# Side-chain substitutions in an antibody Fv against a KTSC domain-containing protein

The target is a KTSC domain-containing protein from a marine sediment metagenome.

Target sequence: MTIKEFEIQYALGSLSEYTKDQLAYDSDTSKGILIILSTDKNYSIRYRVAGNFNTPKEVLTKLSVDKDWYVKWRAIRHMSGDLNK

Starting Fv, with each chain numbered sequentially (heavy residues prefixed H:, light residues L:, target residues unprefixed): VH: DVQLQESGPSLVKPSQTLSLTCSVTGDSIRFNFWSWIRKFPGNRLEYMGYVHHSDDIYYNPSLKSRISITRDTSKNQYYLDLNSVTTEDTATYYCANQSKEYWGQGTLVTVSA VL: DIVLTQSPATLSVTPGNSVSLSCRASQSVLNFLHWYQQKSHESPRLLIKAGSTRESGIPSRFSGSGSGTDFTLSINSVETEDFGMYFCQQVYYLPWTFGGGTKLEIK

The predicted pose of the binder on its target:
């Protein structure tokens, strides 16, 4: 899925939670898509973004102060090299 | 309101498998961390593991060869299997979702011949 | 595994007085520490998450402080309903681990 296709479908609200979860999980998902998903209202999507190795560092920094503690927990461990611990 | 309720046997013989069910109402188990925690006699608590999505499952290494946590999203239930139990596995078992601050009431499982 | 050492093991207090409960981690868990209360025959009740954030519905006499390895739960003006067990839990490193507990009892 191109970033342009994603932006249209995401703005329309036509992406299922399953599809968003799979895009946030997939190591091949573009940085642009990950940036957008990092602001999703569903904390489980933001949690997946926090664990994705393609997520930009500035996005991880923002997720490290997320209102949801699972998201914070994953982002901080990712930035600290502790994700597998 | 989210409710968690443990169910299963209260007595299990040594060498058998301890199997418990957590029934969840008020939220979907497709998301969040769904945990098993046990409290031994003498007030020691142990985190056993969690299930979060189909490919994000964690087991405490102290239990890794014996523990299995599974779920059935169509029934909104998740399960604990603990193999080859001994009397040292006697404890109160809780299912929990700590992000929503909900715990089941706990179920005492005694392992005795 | 991260070891959490709670002290004292038992704390006797007259209602109306204030107390502090200690939890020390064997290595830094940042602010990823929760405090629970557990009364006899009840499930644990979350009081404080992330070191200092009081849960909704928890009385303001409960407060948490500390980060890294040293954490404190404070109860200002203990009430009779506060007696019971108190546990800390670190939620940074897997497996997540609990302290051994502090029993708060009437003096």
């Amino acid at each position: 899925m191109t970033i342009k296709e994603f932006e249209i479908q995401y703005a329309l609200g036509s992406l299922s939670e399953y599809t968003k979860d799979q895009l946030a999980y997939d190591s091949d998902t573009s940085k642009g898509i990950l940036i957008i998903l990092s602001t999703d209202k569903n904390y489980s999507i933001r949690y997946r973004v926090a664990g994705n190795f393609n997520t930009p560092k500035e996005v991880l920094t923002k997720l490290s102060v997320d209102k949801d503690w699972y998201v914070k927990w994953r982002a901080i461990r990712h930035m600290s090299g502790d994700l597998n611990k | 309101d989210v409710q968690l309720q443990e169910s299963g046997p209260s007595l299990v013989k040594p060498s058998q498998t301890l199997s418990l069910t957590c029934s969840v109402t008020g939220d979907s188990i497709r998301f969040n961390f769904w945990s098993w925690i046990r409290k031994f006699p003498g007030n020691r608590l142990e985190y056993m593991g969690y299930v979060h999505h189909s490919d994000d499952i964690y087991y405490n290494p102290s239990l890794k060869s014996r523990i299995s946590i599974t779920r059935d999203t169509s029934k909104n239930q998740y399960y604990l299997d603990l193999n080859s139990v001994t009397t040292e596995d006697t404890a109160t078992y809780y299912c929990a979702n700590q992000s929503k601050e909900y715990w089941g009431q706990g179920t005492l499982v005694t392992v005795s011949a | 595994d991260i070891v959490l050492t709670q002290s004292p093991a038992t704390l006797s207090v007259t209602p109306g007085n204030s107390v502090s409960l200690s939890c020390r981690a064997s290595q830094s868990v940042l602010n990823f520490l929760h405090w629970y209360q557990q009364k006899s025959h009840e499930s644990p009740r979350l009081l404080i998450k992330a070191g200092s954030t009081r849960e909704s519905g928890i009385p303001s006499r409960f407060s948490g402080s500390g980060s890294g390895t040293d954490f404190t739960l404070s109860i200002n003006s203990v009430e009779t309903e506060d007696f019971g067990m108190y546990f800390c839990q670190q939620v940074y490193y897997l497996p997540w681990t609990f302290g051994g507990g502090t029993k708060l009892e009437i003096k």

All structures are computer models, and every effect on binding is predicted from them rather than measured.

## The CDR-L3 and CDR-H2 contacts

The first mutant carries L:L94P, replacing a CDR-L3 leucine that rests against W73. Predicted binding is far weaker than for the starting design, which remains the running best. The complex cannot be modelled reliably. Proline restricts the backbone and removes its amide hydrogen, so it may distort the loop as well as giving up the leucine's packing.

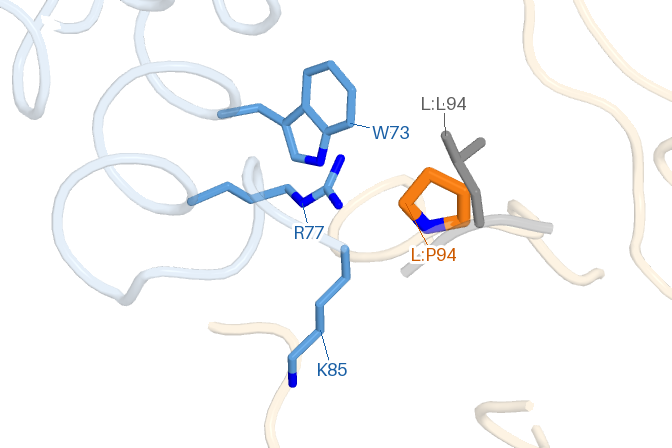
L:L94P near W73, R77 and K85, with the old side chain gray, the new one orange and target residues blue, as in all close-ups. These views use one predicted model apiece and draw its polar contacts as dashes; a bond that most other predictions lack is treated as absent in the text.

In CDR-H2, H:D55 forms a salt bridge with R48 and both packs against and hydrogen-bonds to Y25. H:D55N leaves predicted binding essentially unchanged and is not adopted. The asparagine only grazes Y25, and L:W96 loses contact with W69. The negative charge here appears dispensable.

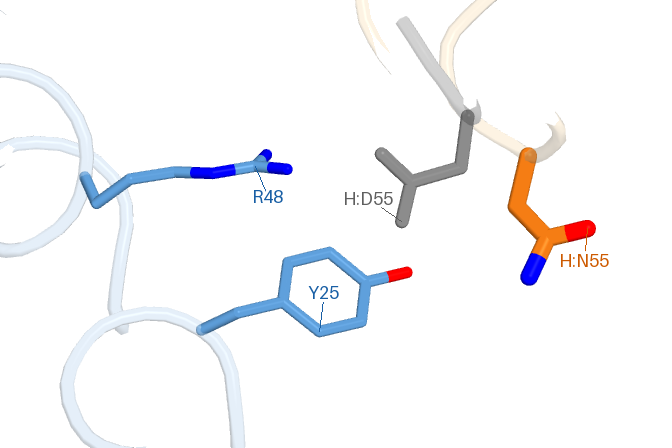
H:D55N beside Y25 and R48.

The next mutant is H:H53K + H:Y58F, both in CDR-H2. The histidine hydrogen-bonds to D21 and lies against D21 and R48, whereas the tyrosine makes no consistent contact. Predicted binding is stronger, and the pair becomes the running best. The lysine forms a salt bridge with D21 and a hydrogen bond to S44, despite approaching the positive R48, while the phenylalanine stays clear of the target. The new charge pair is a plausible cause, but neither substitution is tested alone.

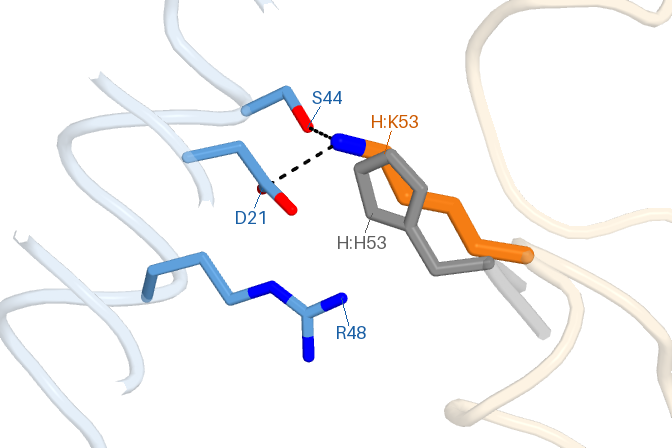
H:H53K among D21, S44 and R48.

L:Y92F removes the hydroxyl from a CDR-L3 tyrosine that packs against R77 and D82, hydrogen-bonds to D82, and makes backbone hydrogen bonds to W73 and R77. The model predicts weaker binding, so the tyrosine stays. Phenylalanine keeps the bond to W73 and meets I76, but loses the R77 and D82 contacts. The hydroxyl may matter while D82 is available as a partner.

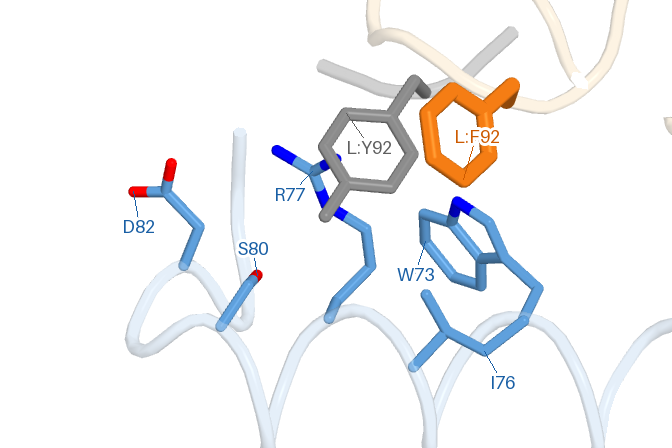
L:Y92F with W73, I76, R77, S80 and D82.

H:D55V replaces the aspartate, still paired with R48, with a branched hydrophobic residue. This mutant is predicted to bind more weakly than the running best. Valine packs against Y25 but cannot form the salt bridge. Since neutral asparagine was tolerated, the likelier problem is the loss of polarity or the change in shape.

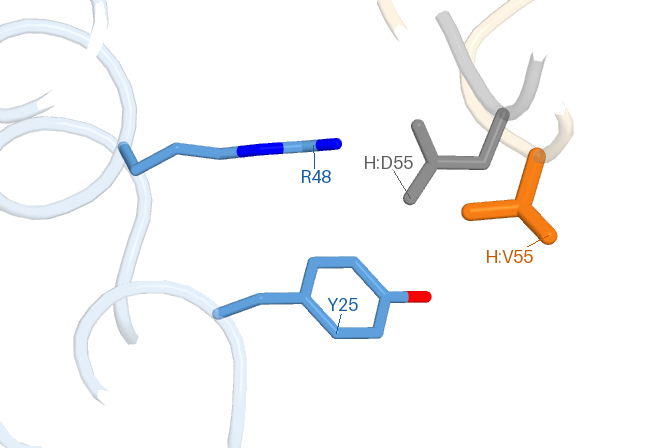
H:D55V next to Y25 and R48.

H:H52F changes a CDR-H2 histidine that lies against Y47. Predicted binding holds level, and the histidine is retained. The phenyl ring touches S44 and R48 as well as Y47, but H:N32 loses a backbone hydrogen bond to Y43 and CDR-L3 loses packing against D82 and K85. These gains and losses may cancel.

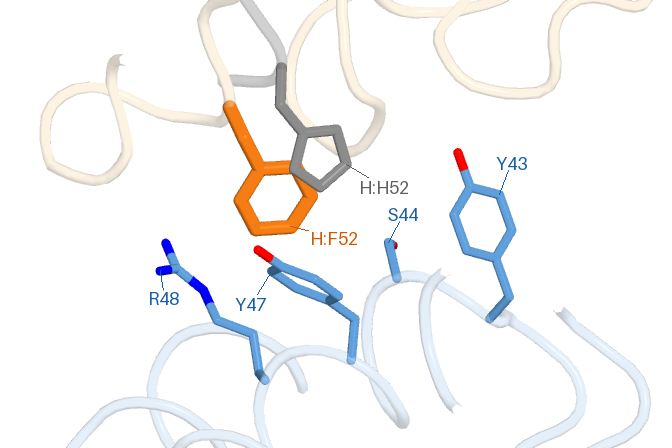
H:H52F with Y43, S44, Y47 and R48.

H:K53R + L:Y92F alters both the lysine bonded to D21 and S44 and the tyrosine contacting W73, R77 and D82. Predicted binding weakens sharply, and the pair is discarded. No dependable binding arrangement emerges. L:Y92F alone cost less in this same background, which suggests that arginine adds to the penalty, perhaps by bringing a bulkier positive group close to R48.

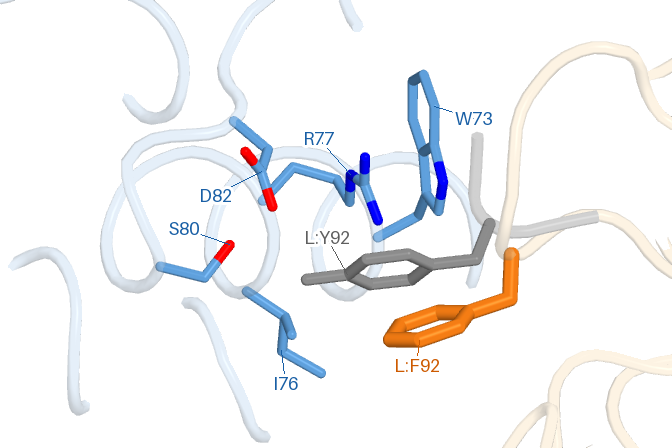
The L:Y92F half of the pair, with W73, I76, R77, S80 and D82.

## The surface around W69, Y70 and W73

In CDR-H3, H:S99 only brushes Y70. With H:S99K, predicted binding is stronger, and this mutant takes over as the running best. The lysine lies along Y70 and forms a salt bridge with D68, while a hydrogen bond to Y43 passes from H:N32 to H:H52. Lysine probably suits the site because its hydrocarbon stem can cover an aromatic ring while its charged tip reaches an acid too distant for serine.

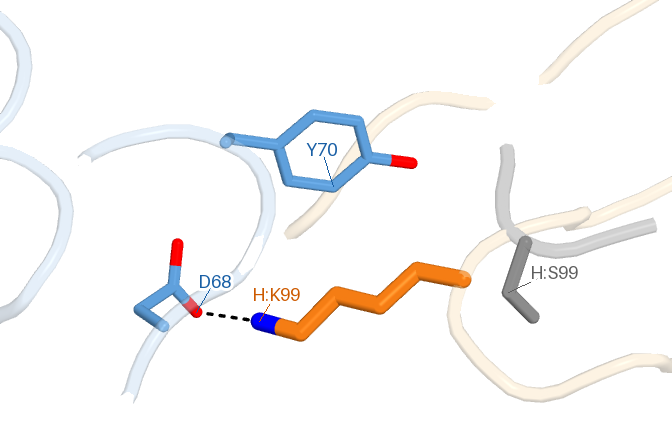
H:S99K with D68 and Y70.

H:F33D puts an acid in place of a CDR-H1 phenylalanine packed against Y47 and Y70. The substitution strengthens predicted binding and is carried forward. Aspartate forms a salt bridge with R48 and a hydrogen bond to Y70, and the Fv shifts on the target. H:F31 now reaches E17 and makes a backbone hydrogen bond to S44, while H:H52 leaves Y43 and Y47 to bond with D21. The gain may reflect both the charge pairing and the new placement.

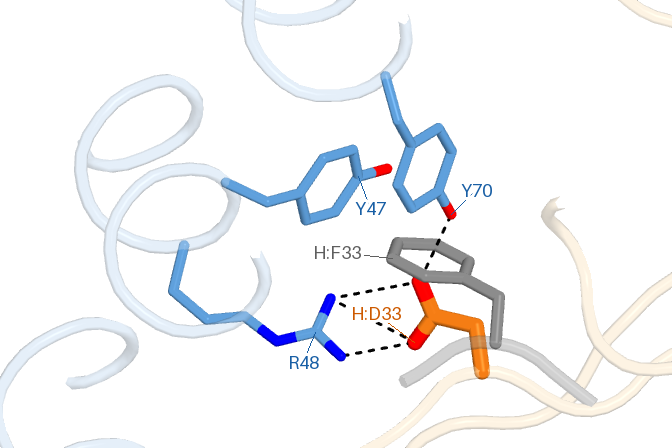
H:F33D with Y47, R48 and Y70, the old binder laid onto the new pose.

L:F32V shortens a CDR-L1 side chain that contacts W69, K72, W73 and I76. Much weaker binding is predicted, so the phenylalanine is kept. Modelling yields no trustworthy complex. Valine is also hydrophobic, but is presumably too small to span this stretch of helix.

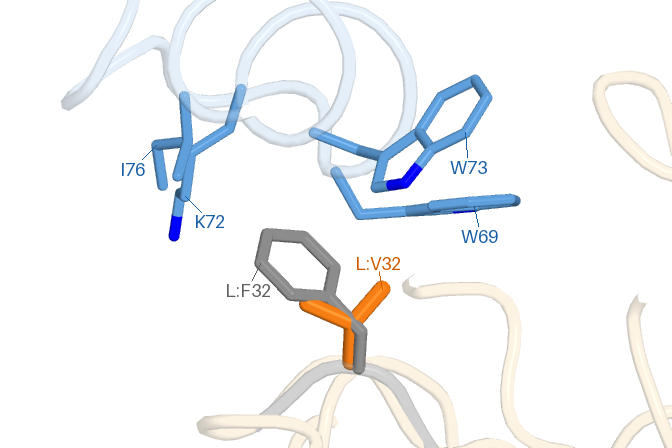
L:F32V with W69, K72, W73 and I76, the variant laid onto the earlier design's pose.

H:N32K lengthens a CDR-H1 residue that has only glancing contact with Y43 and R48. There is no appreciable change in predicted binding, and the running best stands. Lysine skims those residues and S44 without finding an acidic partner, which may explain why the added charge brings nothing. The hydrogen bonds from H:F31 to S44 and from H:H52 to D21 lapse at no evident net cost.

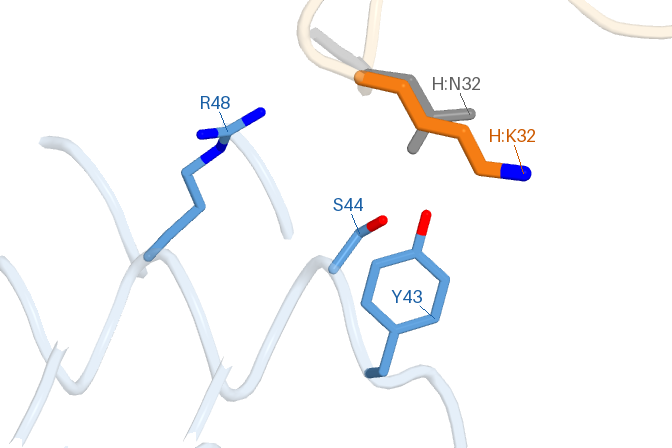
H:N32K near Y43, S44 and R48.

L:Y92F is next made in the shifted complex, where the tyrosine packs against I76 and R77 and bonds to W73 through its backbone. Predicted binding is about the same, and the substitution is not taken up. Phenylalanine preserves these contacts and also packs against W73. With no bond to D82 left to lose, the hydroxyl seems expendable, illustrating how one substitution can behave differently in different backgrounds.

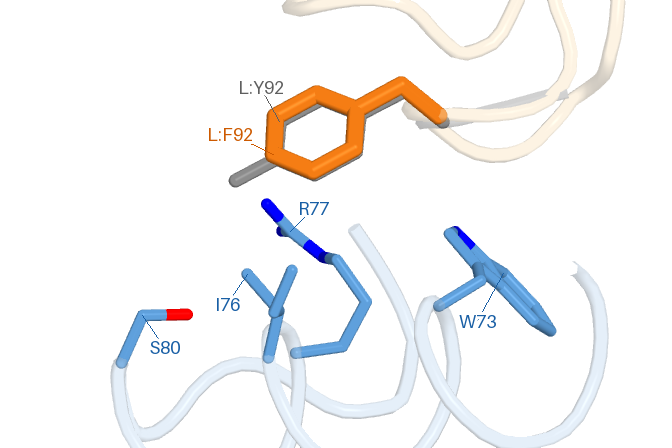
L:Y92F with W73, I76, R77 and S80.

H:K99Q neutralizes the lysine, which now lies against Y43, W69 and Y70 while pairing with D68. The result is weaker predicted binding, and lysine remains. Glutamine retains the aromatic contacts but not the salt bridge. Although some contacts elsewhere also change, this supports the idea that the positive charge contributes beyond the packing.

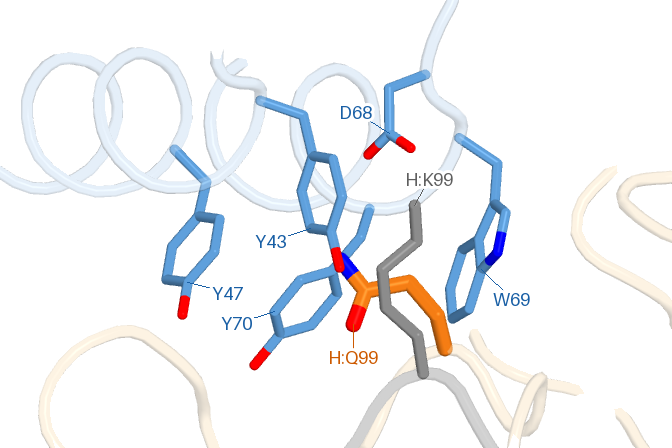
H:K99Q among Y43, Y47, D68, W69 and Y70.

L:W96Y exchanges one aromatic residue for another in CDR-L3, where the tryptophan nestles against W69, Y70 and W73. Predicted binding is far weaker than for the running best. The mutant has no convincing modelled position on the target. Tyrosine's single ring probably cannot fill the space occupied by the broader indole.

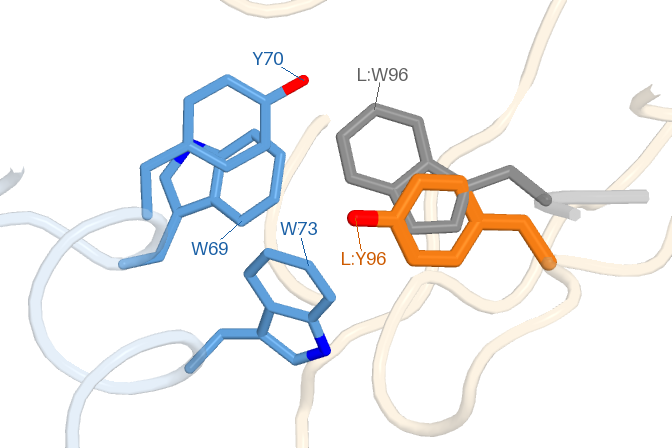
L:W96Y against W69, Y70 and W73.

L:L94I substitutes an isomer for the leucine, which now packs against W73 and N84 and shares a backbone hydrogen bond with K85. Binding is predicted to be much weaker, so leucine is retained. Isoleucine keeps the W73 and K85 interactions but loses N84, and neighbouring L:Y92 and L:Y93 lose packing against I76 and R77, respectively. Like proline, it may disturb the loop by restricting the backbone, though the contacts do not fully explain so large an effect.

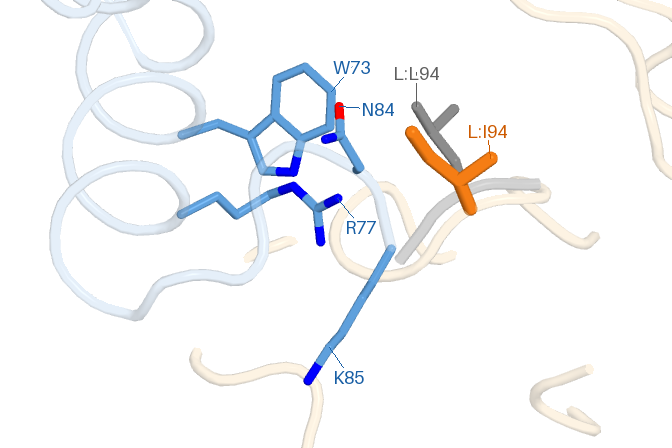
L:L94I with W73, R77, N84 and K85.

## The heavy-chain face toward Y25 and R48

H:I57F enlarges a CDR-H2 residue that has no lasting contact with the target. Predicted binding stays much as it was, and the running best is unchanged. Phenylalanine also makes no stable contact, consistent with a position outside the interface, although H:H52 and H:D55 lose some interactions with D21 and Y25.

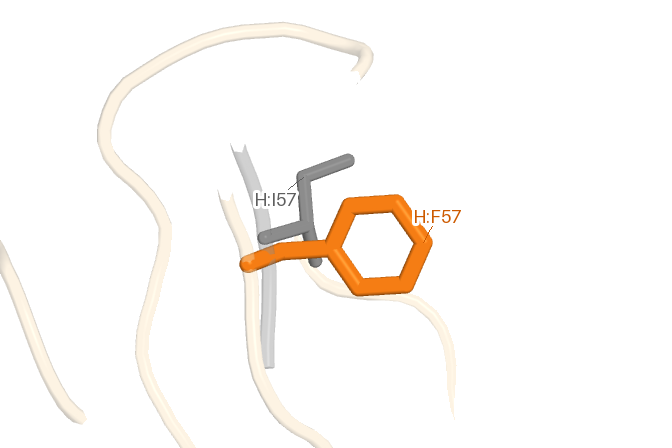
H:I57F, with no target residue close enough to be drawn.

H:D33G + H:Q98P replaces the aspartate bonded to R48 and Y70 together with a CDR-H3 glutamine resting on Y70. Predicted binding weakens, and neither substitution is kept. Proline still touches Y70, but glycine makes no steady contact, H:K53 moves close to the like-charged R48, and H:F31 loses E17 and S44. Removing the acid is a plausible cause, though its effect cannot be separated from that of the proline.

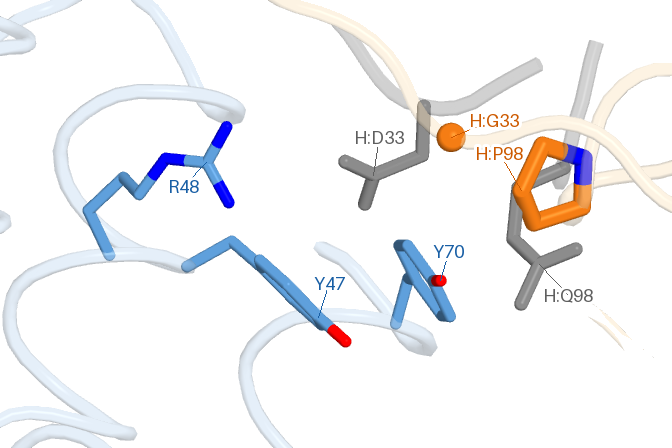
H:D33G + H:Q98P with Y47, R48 and Y70.

H:D55T changes an aspartate that now contacts only Y25, through packing and hydrogen bonds from both side chain and backbone. Predicted binding is comparable to that of the running best, which is retained. Threonine keeps a hydrogen bond to Y25. It resembles valine in shape, so polarity may explain their different outcomes, although they are tested in different backgrounds.

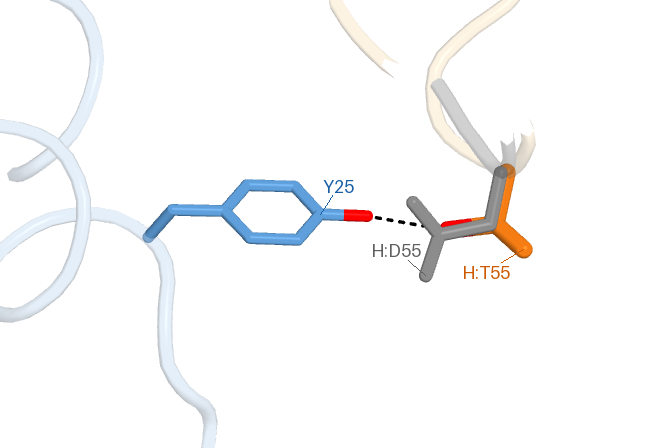
H:D55T beside Y25.

## What the target favors in a binder

The best design overall is H:F33D + H:H53K + H:Y58F + H:S99K. Its predicted binding is far stronger than that of the starting Fv, and its interface is modelled with confidence.

Final sequence: VH: DVQLQESGPSLVKPSQTLSLTCSVTGDSIRFNDWSWIRKFPGNRLEYMGYVHKSDDIFYNPSLKSRISITRDTSKNQYYLDLNSVTTEDTATYYCANQKKEYWGQGTLVTVSA VL: DIVLTQSPATLSVTPGNSVSLSCRASQSVLNFLHWYQQKSHESPRLLIKAGSTRESGIPSRFSGSGSGTDFTLSINSVETEDFGMYFCQQVYYLPWTFGGGTKLEIK

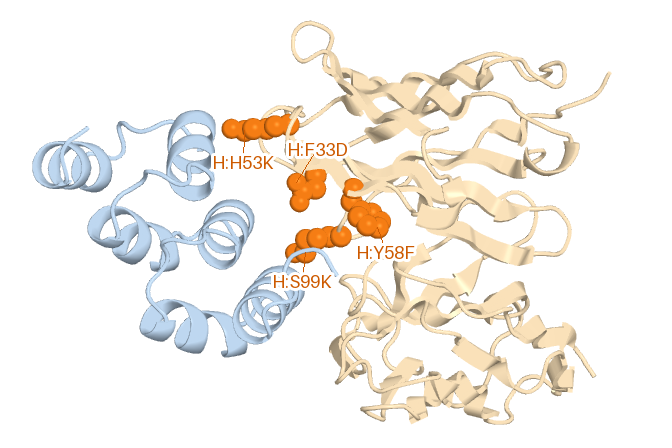
The whole final complex, with the target pale blue, the binder pale orange and side chains that differ from the start as orange spheres.

On the light chain, the predictions favor closely fitted hydrophobic side chains around W69, Y70, W73 and I76: phenylalanine at L:32, leucine at L:94 and tryptophan at L:96. At L:92, either tyrosine or phenylalanine serves in the final arrangement, though tyrosine is preferred when it can reach D82.

On the heavy chain, they favor complementary charges: lysine at H:99 for D68, aspartate at H:33 for R48 and, on less direct evidence, lysine at H:53 for D21. A small polar residue suits H:55 beside Y25, while the substitutions tried at H:32, H:52 and H:57 make little difference.

The predictions argue against shrinking the aromatic residues at L:32 and L:96, placing proline or isoleucine at L:94, neutralizing H:99, or using valine at H:55. Arginine at H:53 and glycine at H:33 with proline at H:98 also look unfavorable, although each of these substitutions is seen only as part of a pair.